# Side-chain edits to a helical minibinder of MobC

A single tyrosine stands out among the largely aliphatic side chains of the helical site examined here. It belongs to the target, the plasmid mobilization relaxosome protein MobC from Empedobacter, against which a 67-residue minibinder with two helices was edited. All structures and binding outcomes were computational estimates, and none was measured.

Target sequence: MKKNKRIAIRLSEEQKNKIIKLSEDDNLTMTDLIVNKIITDPPKKIFKLPLEEIEFINKNYSIIGDQINLIAKQVNIAKKIDNNTLIELNEVLKKLIIIKSKSNAIMQEVINEGKVD

Starting binder sequence: DVERLIKNSKKVLKKARRLYRQLKRLAKGGDENAERAAEIVKQEIENLEEIIKEDEELKKELEEAAQ

Predicted complex (target, then binder):
């Protein structure tokens, strides 16, 4: 195969030394190491985790949990559940449904992006 | 991260189970609102249990892909 094309990259001294060491460990030129790792043995897909959305979901789980505890306390004090508290419970559970749906969608999207067709 | 997401959902599950037991006691005493509330909470407990199981499997898949 004709190798007459080139690319140029900038590296830190530490990065360059690590690449040199890896080339020596595998008894390969730097070119062959890079081609092998990128083309022949492609890198694992870099998962772009939507950290802000994950934090939003985590925050909402915490809020929902606190709201469930408040409802449980109200019911324990009153020894009954009135219509206003039942409405509040339904609203909390609607939030839980939405958060579960978002969590599933994010996890599925991350998995789908990791696959190549 | 995904581990924290699973941990927080398990906390909600634990609190929902406690509320469910409380509501079932009230329903046994004749509180009709408690019976409806218990039924709704039970459904969400079952759904959340399924989601947590799926999240655990996805976490394992992501960890294996990262190796």
């Amino acid at each position: 195969m004709k190798k007459n094309k080139r690319i140029a990259i900038r590296l830190s001294e530490e990065q360059k030394n690590k690449i040199i060491k890896l080339s020596e460990d595998d008894n390969l030129t730097m070119t062959d190491l890079i081609v092998n790792k990128i083309i022949t043995d492609p890198p694992k897909k870099i998962f772009k985790l939507p950290l802000e959305e994950i934090e939003f979901i985590n925050k909402n789980y915490s809020i929902i949990g606190d709201q469930i505890n408040l409802i449980a306390k109200q019911v324990n004090i009153a020894k009954k559940i009135d219509n206003n508290t039942l409405i509040e419970l339904n609203e909390v559970l609607k939030k839980l449904i939405i958060i579960k749906s978002k969590s599933n969608a994010i996890m599925q999207e991350v998995i789908n992006e990791g696959k190549v067709d | 991260d995904v581990e924290r997401l699973i941990k927080n959902s398990k906390k909600v599950l634990k609190k929902a189970r406690r509320l469910y037991r409380q509501l079932k006691r009230l329903a046994k005493g004749g509180d009709e609102n408690a019976e409806r509330a218990a039924e709704i909470v039970k459904q969400e407990i079952e759904n959340l249990e399924e989601i947590i199981k799926e999240d655990e499997e996805l976490k394992k898949e992501l960890e294996e892909a990262a190796q």

In the starting model, the binder's first helix ran past that tyrosine, Y61, toward target V75. Its second helix returned along the target from L86 to I111. Each variant was made from, and compared with, the best design up to that point, termed the reference. Edits always refer to binder residues.

## Q22L+L58F

Predicted affinity for the Q22L+L58F variant went up. In the first helix, Q22 had touched target A72 and V75 and hydrogen-bonded to the A72 backbone. Leucine gave up the bond but kept both neighbours and reached target N76. In the second helix, L58 had rested against target M107 and I111, and phenylalanine extended this contact to L49 and V110.

Binder L23 also gained target I81, while binder L62 lost target V110. Fuller coverage of nonpolar surface probably explained the gain, although neither edit could be credited alone. Both were carried forward.

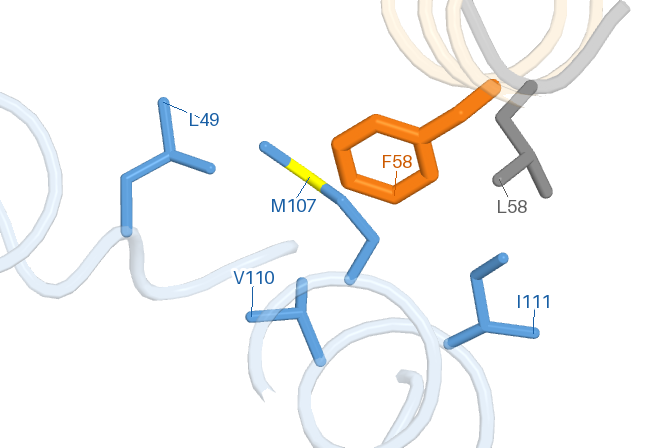
L58F beside target L49, M107, V110 and I111, with the old side chain in gray, the new one in orange and target residues in blue. In every panel, a dashed line is a polar contact in that particular model; some don't hold up in repeat predictions, and the text doesn't count them.

## A37Q+E44I

With A37Q+E44I, the design was predicted to be a looser binder than the reference. Both positions lay in the second helix. A37 had only grazed target I81, L86 and L89, whereas glutamine pressed against these and T85 and hydrogen-bonded to the D82 backbone. E44 had touched target L93 and I97 and formed a salt bridge with K100, while isoleucine lay against V92, L93 and L96.

Crowding a polar amide among nonpolar residues could have been costly, as could losing the salt bridge, but this pair alone could not distinguish the two. The variant was set aside.

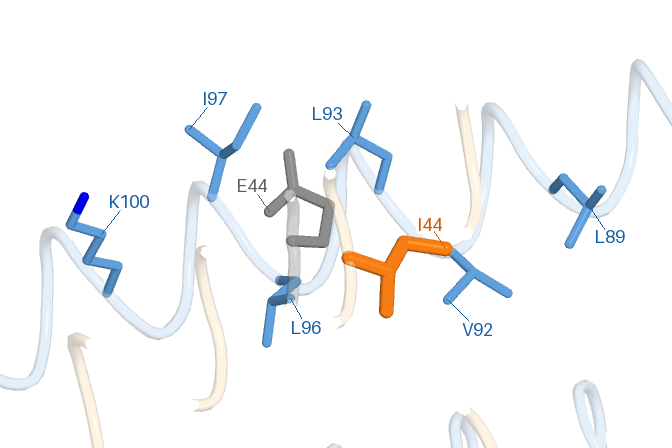
E44I with target L89, V92, L93, L96, I97 and K100.

## A65L

The expected effect of A65L was weaker binding. Near the binder's C-terminus, alanine had fitted against K45 and F47 in a target loop, and leucine retained only F47. Binder E61 acquired contact with target I111 and a salt bridge to K115, which did not compensate. The larger side chain may have shifted the end of the helix against the loop. Alanine was kept.

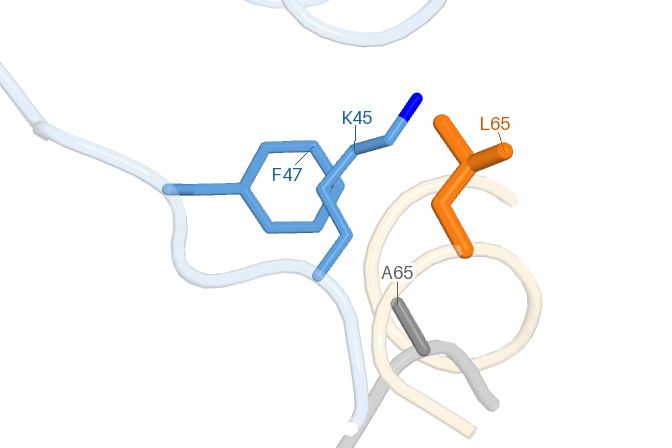
A65L beside target K45 and F47.

## E44R+I51V

E44R+I51V had no clear effect on predicted binding. Arginine kept the contacts of E44 with target L93 and I97 but lost the salt bridge to target K100, which paired with binder E50 instead. Further along the second helix, valine touched K100 as isoleucine had. The replacement salt bridge may have cushioned the charge reversal. The reference was unchanged.

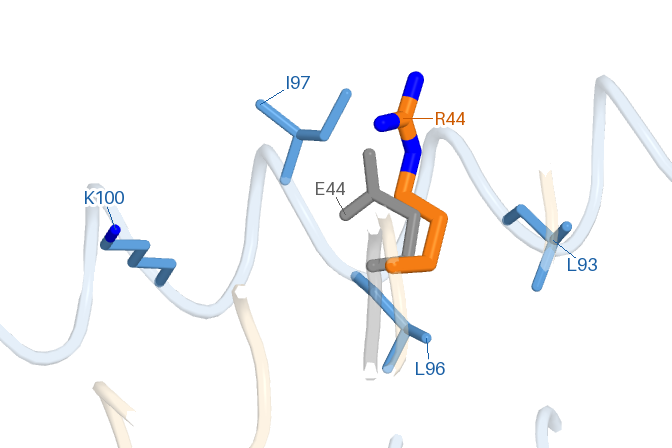
E44R with target L93, L96, I97 and K100.

## I51M

Under I51M, modelled binding held steady against the reference. Methionine lay against target K100, as isoleucine had, and binder L5 picked up target I54. The hydrocarbon portion of a lysine can serve as a nonpolar surface, and here it seemed to accept branched and unbranched partners alike. The edit was not retained.

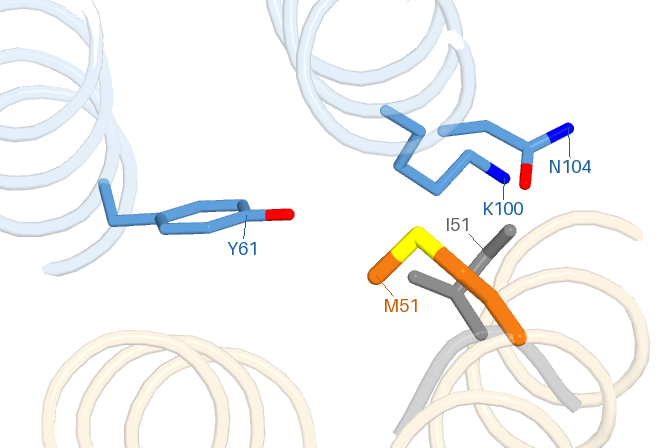
I51M near target Y61, K100 and N104.

## K15I+L22K

Predicted affinity fell for the K15I+L22K variant. In the first helix, K15 had lain over target G65 and N69 and formed a salt bridge with D66. Isoleucine kept G65 and N69 and added I68, but could not pair with the acid. Lysine at position 22 barely reached target A72 and N76 and lost the contact that leucine had made with V75.

Binder L19 and L23 also lost target I71 and I81, respectively. Either the missing charge pair or the thinner nonpolar packing could have been responsible, and both edits were discarded.

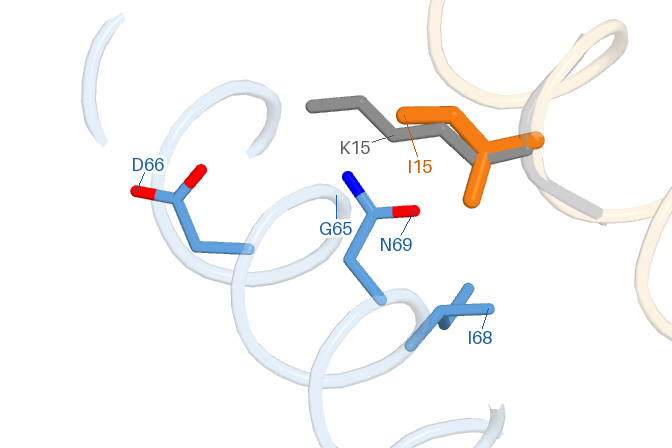
K15I with target G65, D66, I68 and N69.

## V41T+I51V

The V41T+I51V variant was computed to be about as tight a binder as the reference. V41, in the second helix, had rested on target L89, whereas the similarly sized but more polar threonine only brushed L89 and L93. Valine at position 51 again preserved the contact with target K100. The V41 contact therefore appeared to contribute little by itself. Neither edit was kept.

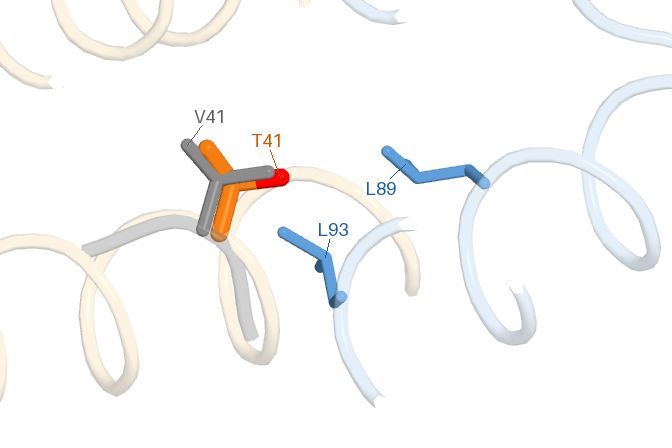
V41T beside target L89 and L93.

## S9A+K24R

S9A+K24R was expected to make binding neither stronger nor weaker. Alanine met target Y61 just as serine had, suggesting that the hydroxyl was dispensable against the ring. Position 24, also in the first helix, made no persistent target contact as either lysine or arginine. The reference remained in place.

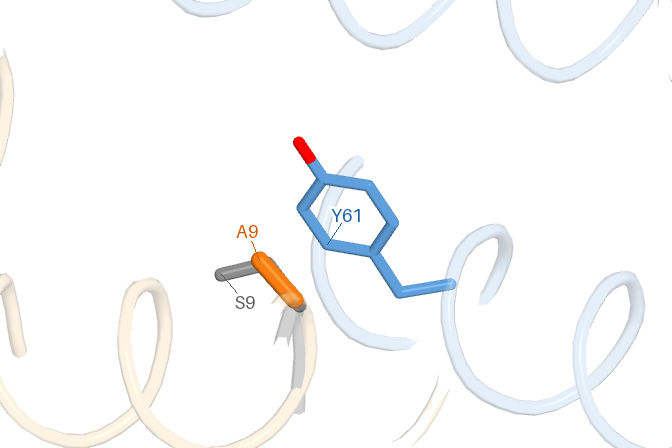
S9A beside target Y61.

## E44K+E61G

E44K+E61G weakened predicted binding. Lysine at position 44 kept only target L93, losing I97 and the salt bridge to K100. Glycine at binder position 61 removed a salt bridge to target K45, and the pairing of binder K15 with target D66 also disappeared.

A positive charge at position 44 seemed an insufficient explanation, since arginine had been tolerated there alongside I51V. The combined loss of salt bridges, or the tendency of glycine to destabilize a helix, may have mattered more. Both edits were dropped.

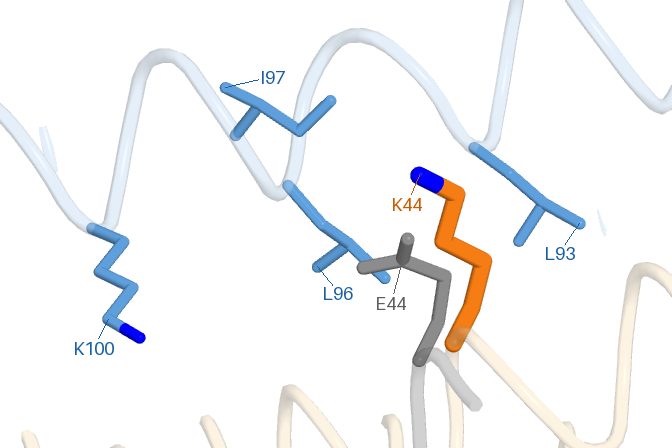
E44K with target L93, L96, I97 and K100.

## E44I

With E44I alone, modelled binding improved over the reference. Isoleucine surrendered the salt bridge to target K100 and the contact with I97, and settled among V92, L93 and L96. A branched hydrocarbon probably suited this nonpolar patch better than a carboxylate, which is costly to withdraw from water. Nearby, binder N33 and R36 gained target L86, although the first helix lost some contacts, including that of binder L5 with target Y61.

E44I was carried forward. Because A37Q+E44I had fared worse against the same reference, that earlier loss could now be traced to A37Q, despite the extra contacts made by the glutamine.

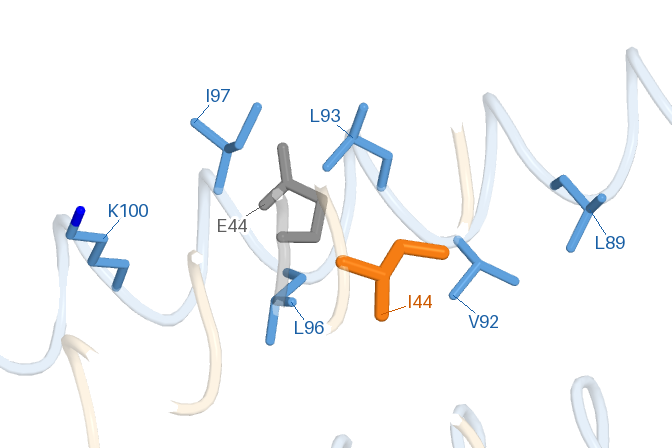
E44I among target L89, V92, L93, L96, I97 and K100.

## N8A+L22I

Predicted affinity for the N8A+L22I variant stayed about the same. Alanine lost the hydrogen bond from N8 to target N58 but remained against Y61. Isoleucine at position 22 only skimmed target A72, V75 and N76, where leucine had sat firmly on V75 and N76. The contacts did not explain why these losses were tolerated. Neither edit was adopted.

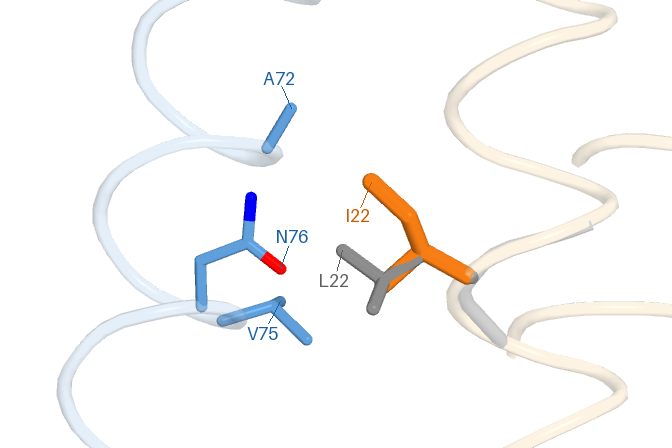
L22I with target A72, V75 and N76.

## E54D

E54D yielded a design predicted to bind about as tightly as the reference. In the second helix, E54 had made only glancing contact with target K100, N104 and M107, and the shorter aspartate still grazed N104 and M107. Binder N47 gained a hydrogen bond to target K100. The outcome was consistent with a conservative change at the rim of the interface, and glutamate was kept.

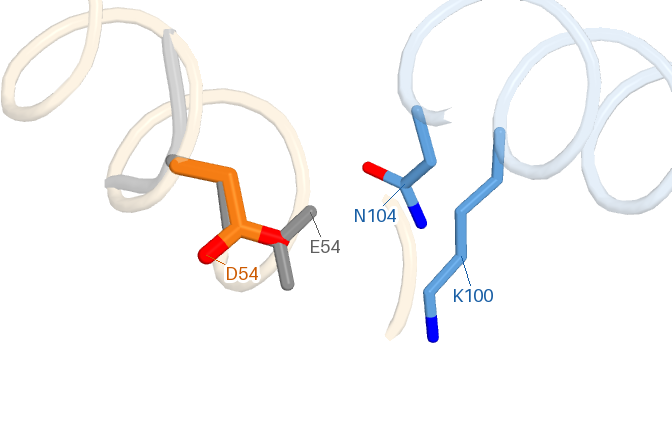
E54D near target K100 and N104.

## V12Y+F58I

The computed effect of V12Y+F58I was weaker binding. V12 had touched target Y61, and tyrosine spread further to S62 and G65. At the same time, binder N8 and S9 lost target Y61 and binder K15 lost target G65, as though the bulky ring had displaced its neighbours.

Isoleucine at position 58 kept target M107 and I111 but lost L49 and V110, reverting to the footprint of the original leucine. This fitted a preference for an aromatic ring there, although crowding at position 12 could equally have caused the decline. The variant was discarded.

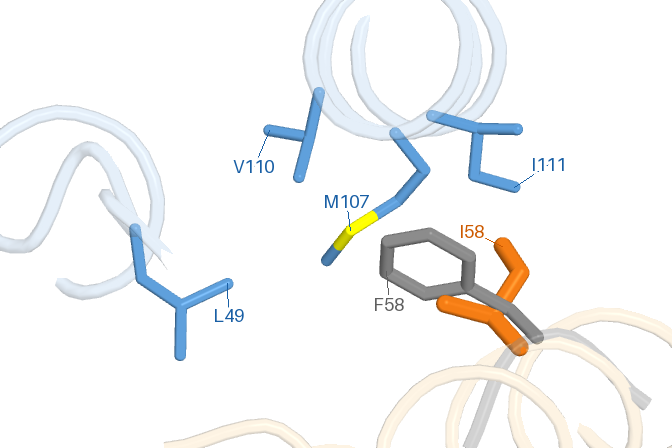
F58I beside target L49, M107, V110 and I111.

## Q43R+L48M

Q43R+L48M had no appreciable effect on modelled binding. In the second helix, arginine took over the contact of glutamine with target L93, and methionine that of leucine with target L96. Both replacements have flexible chains that could plausibly cover the same surface. A hydrogen bond formed between binder N47 and target K100, while that between binder D55 and target S103 was lost. The reference stood.

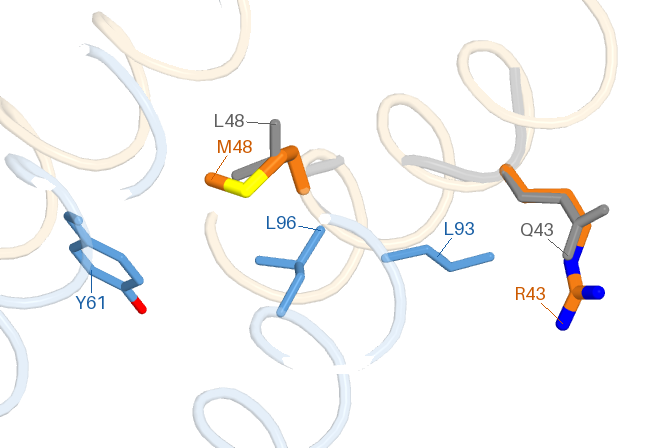
Q43R+L48M with target Y61, L93 and L96.

## N8G

Predicted binding held steady with N8G. Glycine lost the hydrogen bond to target N58 and kept only marginal contact with Y61. Together with the earlier alanine replacement, this suggested that N8 contributed little, perhaps because water can readily replace an exposed hydrogen bond. The edit was not carried forward.

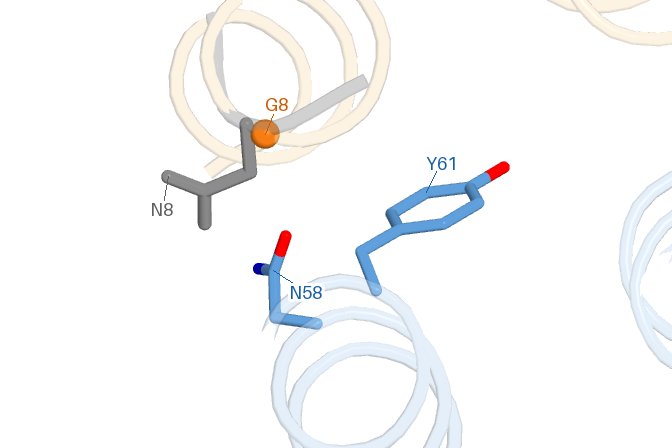
N8G beside target N58 and Y61.

## E54L+D55I

Predicted affinity for the E54L+D55I variant was essentially unchanged. Leucine made firmer contact with target N104 than E54 had, while isoleucine kept the contact of D55 with target M107 but lost its hydrogen bond to S103. Replacing acids with hydrocarbons brought no net gain here, unlike at position 44, possibly because this target surface was partly polar. Both acids were kept.

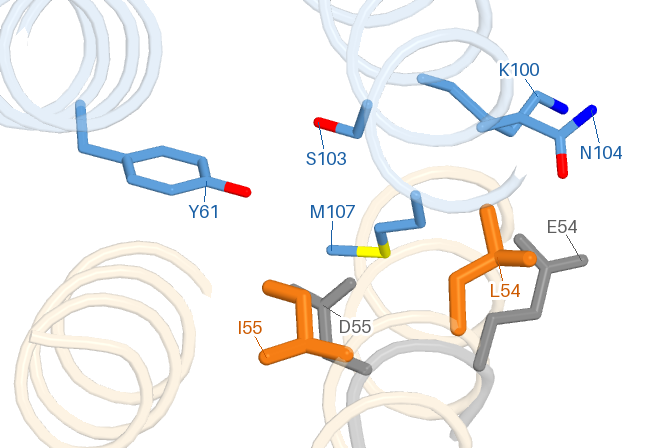
E54L+D55I with target Y61, K100, S103, N104 and M107.

## R4K+I44L

The design carrying R4K+I44L was expected to bind about as tightly as the reference. Near the binder's N-terminus, lysine rested on target N58, which arginine had scarcely reached. Leucine at position 44 met target V92, L93 and L96, just as isoleucine had, suggesting that aliphatic character mattered more than the position of the branch. The edits were not retained.

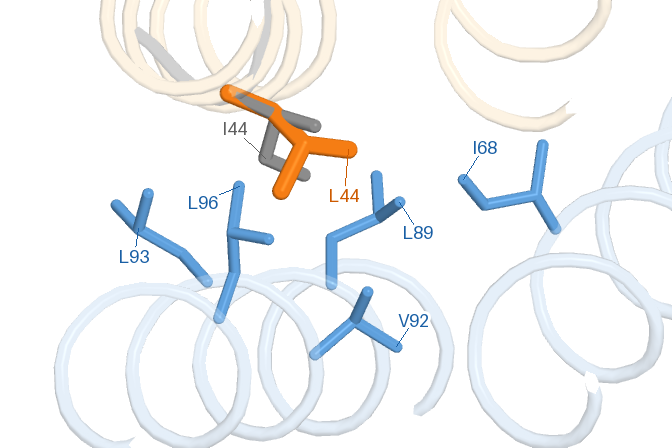
I44L with target I68, L89, V92, L93 and L96.

## L26R

L26R was predicted to leave binding neither stronger nor weaker. At the end of the first helix, leucine had leaned on target K79, whereas arginine hydrogen-bonded to the backbone of V75, A78 and K79. Arginine is well suited to the free carbonyls at the end of a helix, but binder L23 and N33 lost their contacts with target I81 and L86, respectively. These changes may have cancelled out, and leucine was kept.

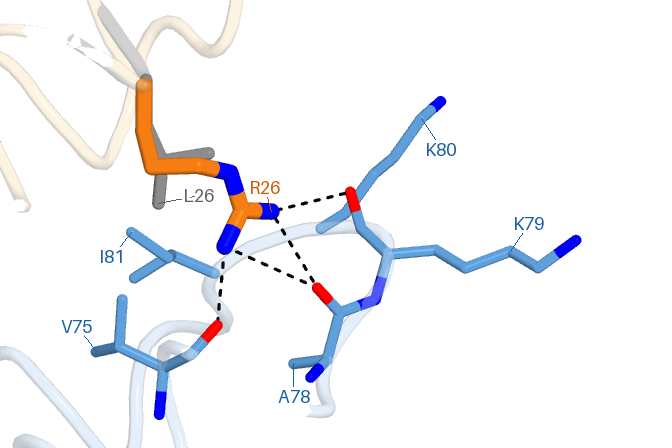
L26R beside target V75, A78, K79, K80 and I81.

## The final design and the preferences of the site

The best design overall carried Q22L+E44I+L58F. It was predicted to bind far better than the starting design, and its interface was modelled with confidence.

Final binder sequence: DVERLIKNSKKVLKKARRLYRLLKRLAKGGDENAERAAEIVKQIIENLEEIIKEDEEFKKELEEAAQ

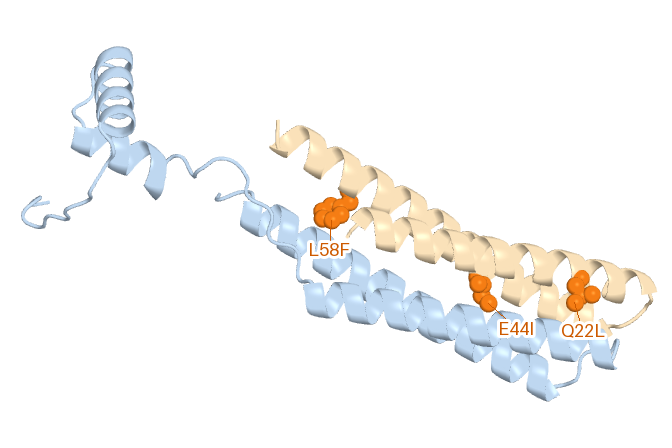
The whole final complex, with the target in pale blue, the binder in pale orange and the side chains of Q22L+E44I+L58F as orange spheres.

The predictions favored nonpolar side chains matched to the nonpolar patches of MobC. The clearest case was isoleucine, or apparently leucine, at binder position 44 against target V92, L93 and L96. Phenylalanine at 58, against target L49, M107, V110 and I111, and leucine at 22, against target V75 and N76, were favored as a pair. Around them, binder S9 and V12 covered target Y61, binder L19 met target I68, I71 and A72, and binder D31 and N33 hydrogen-bonded to the backbone of target I81. Binder positions 8, 48, 51 and 54 tolerated the replacements tried.

The predictions favored keeping alanine at binder positions 37 and 65, where glutamine and leucine, respectively, were detrimental. They also disfavored K15I+L22K, E44K+E61G and V12Y+F58I. Although those edits were not separated, they argued for preserving K15 and E61, keeping position 12 compact, and avoiding charge or reduced bulk at the main nonpolar contacts.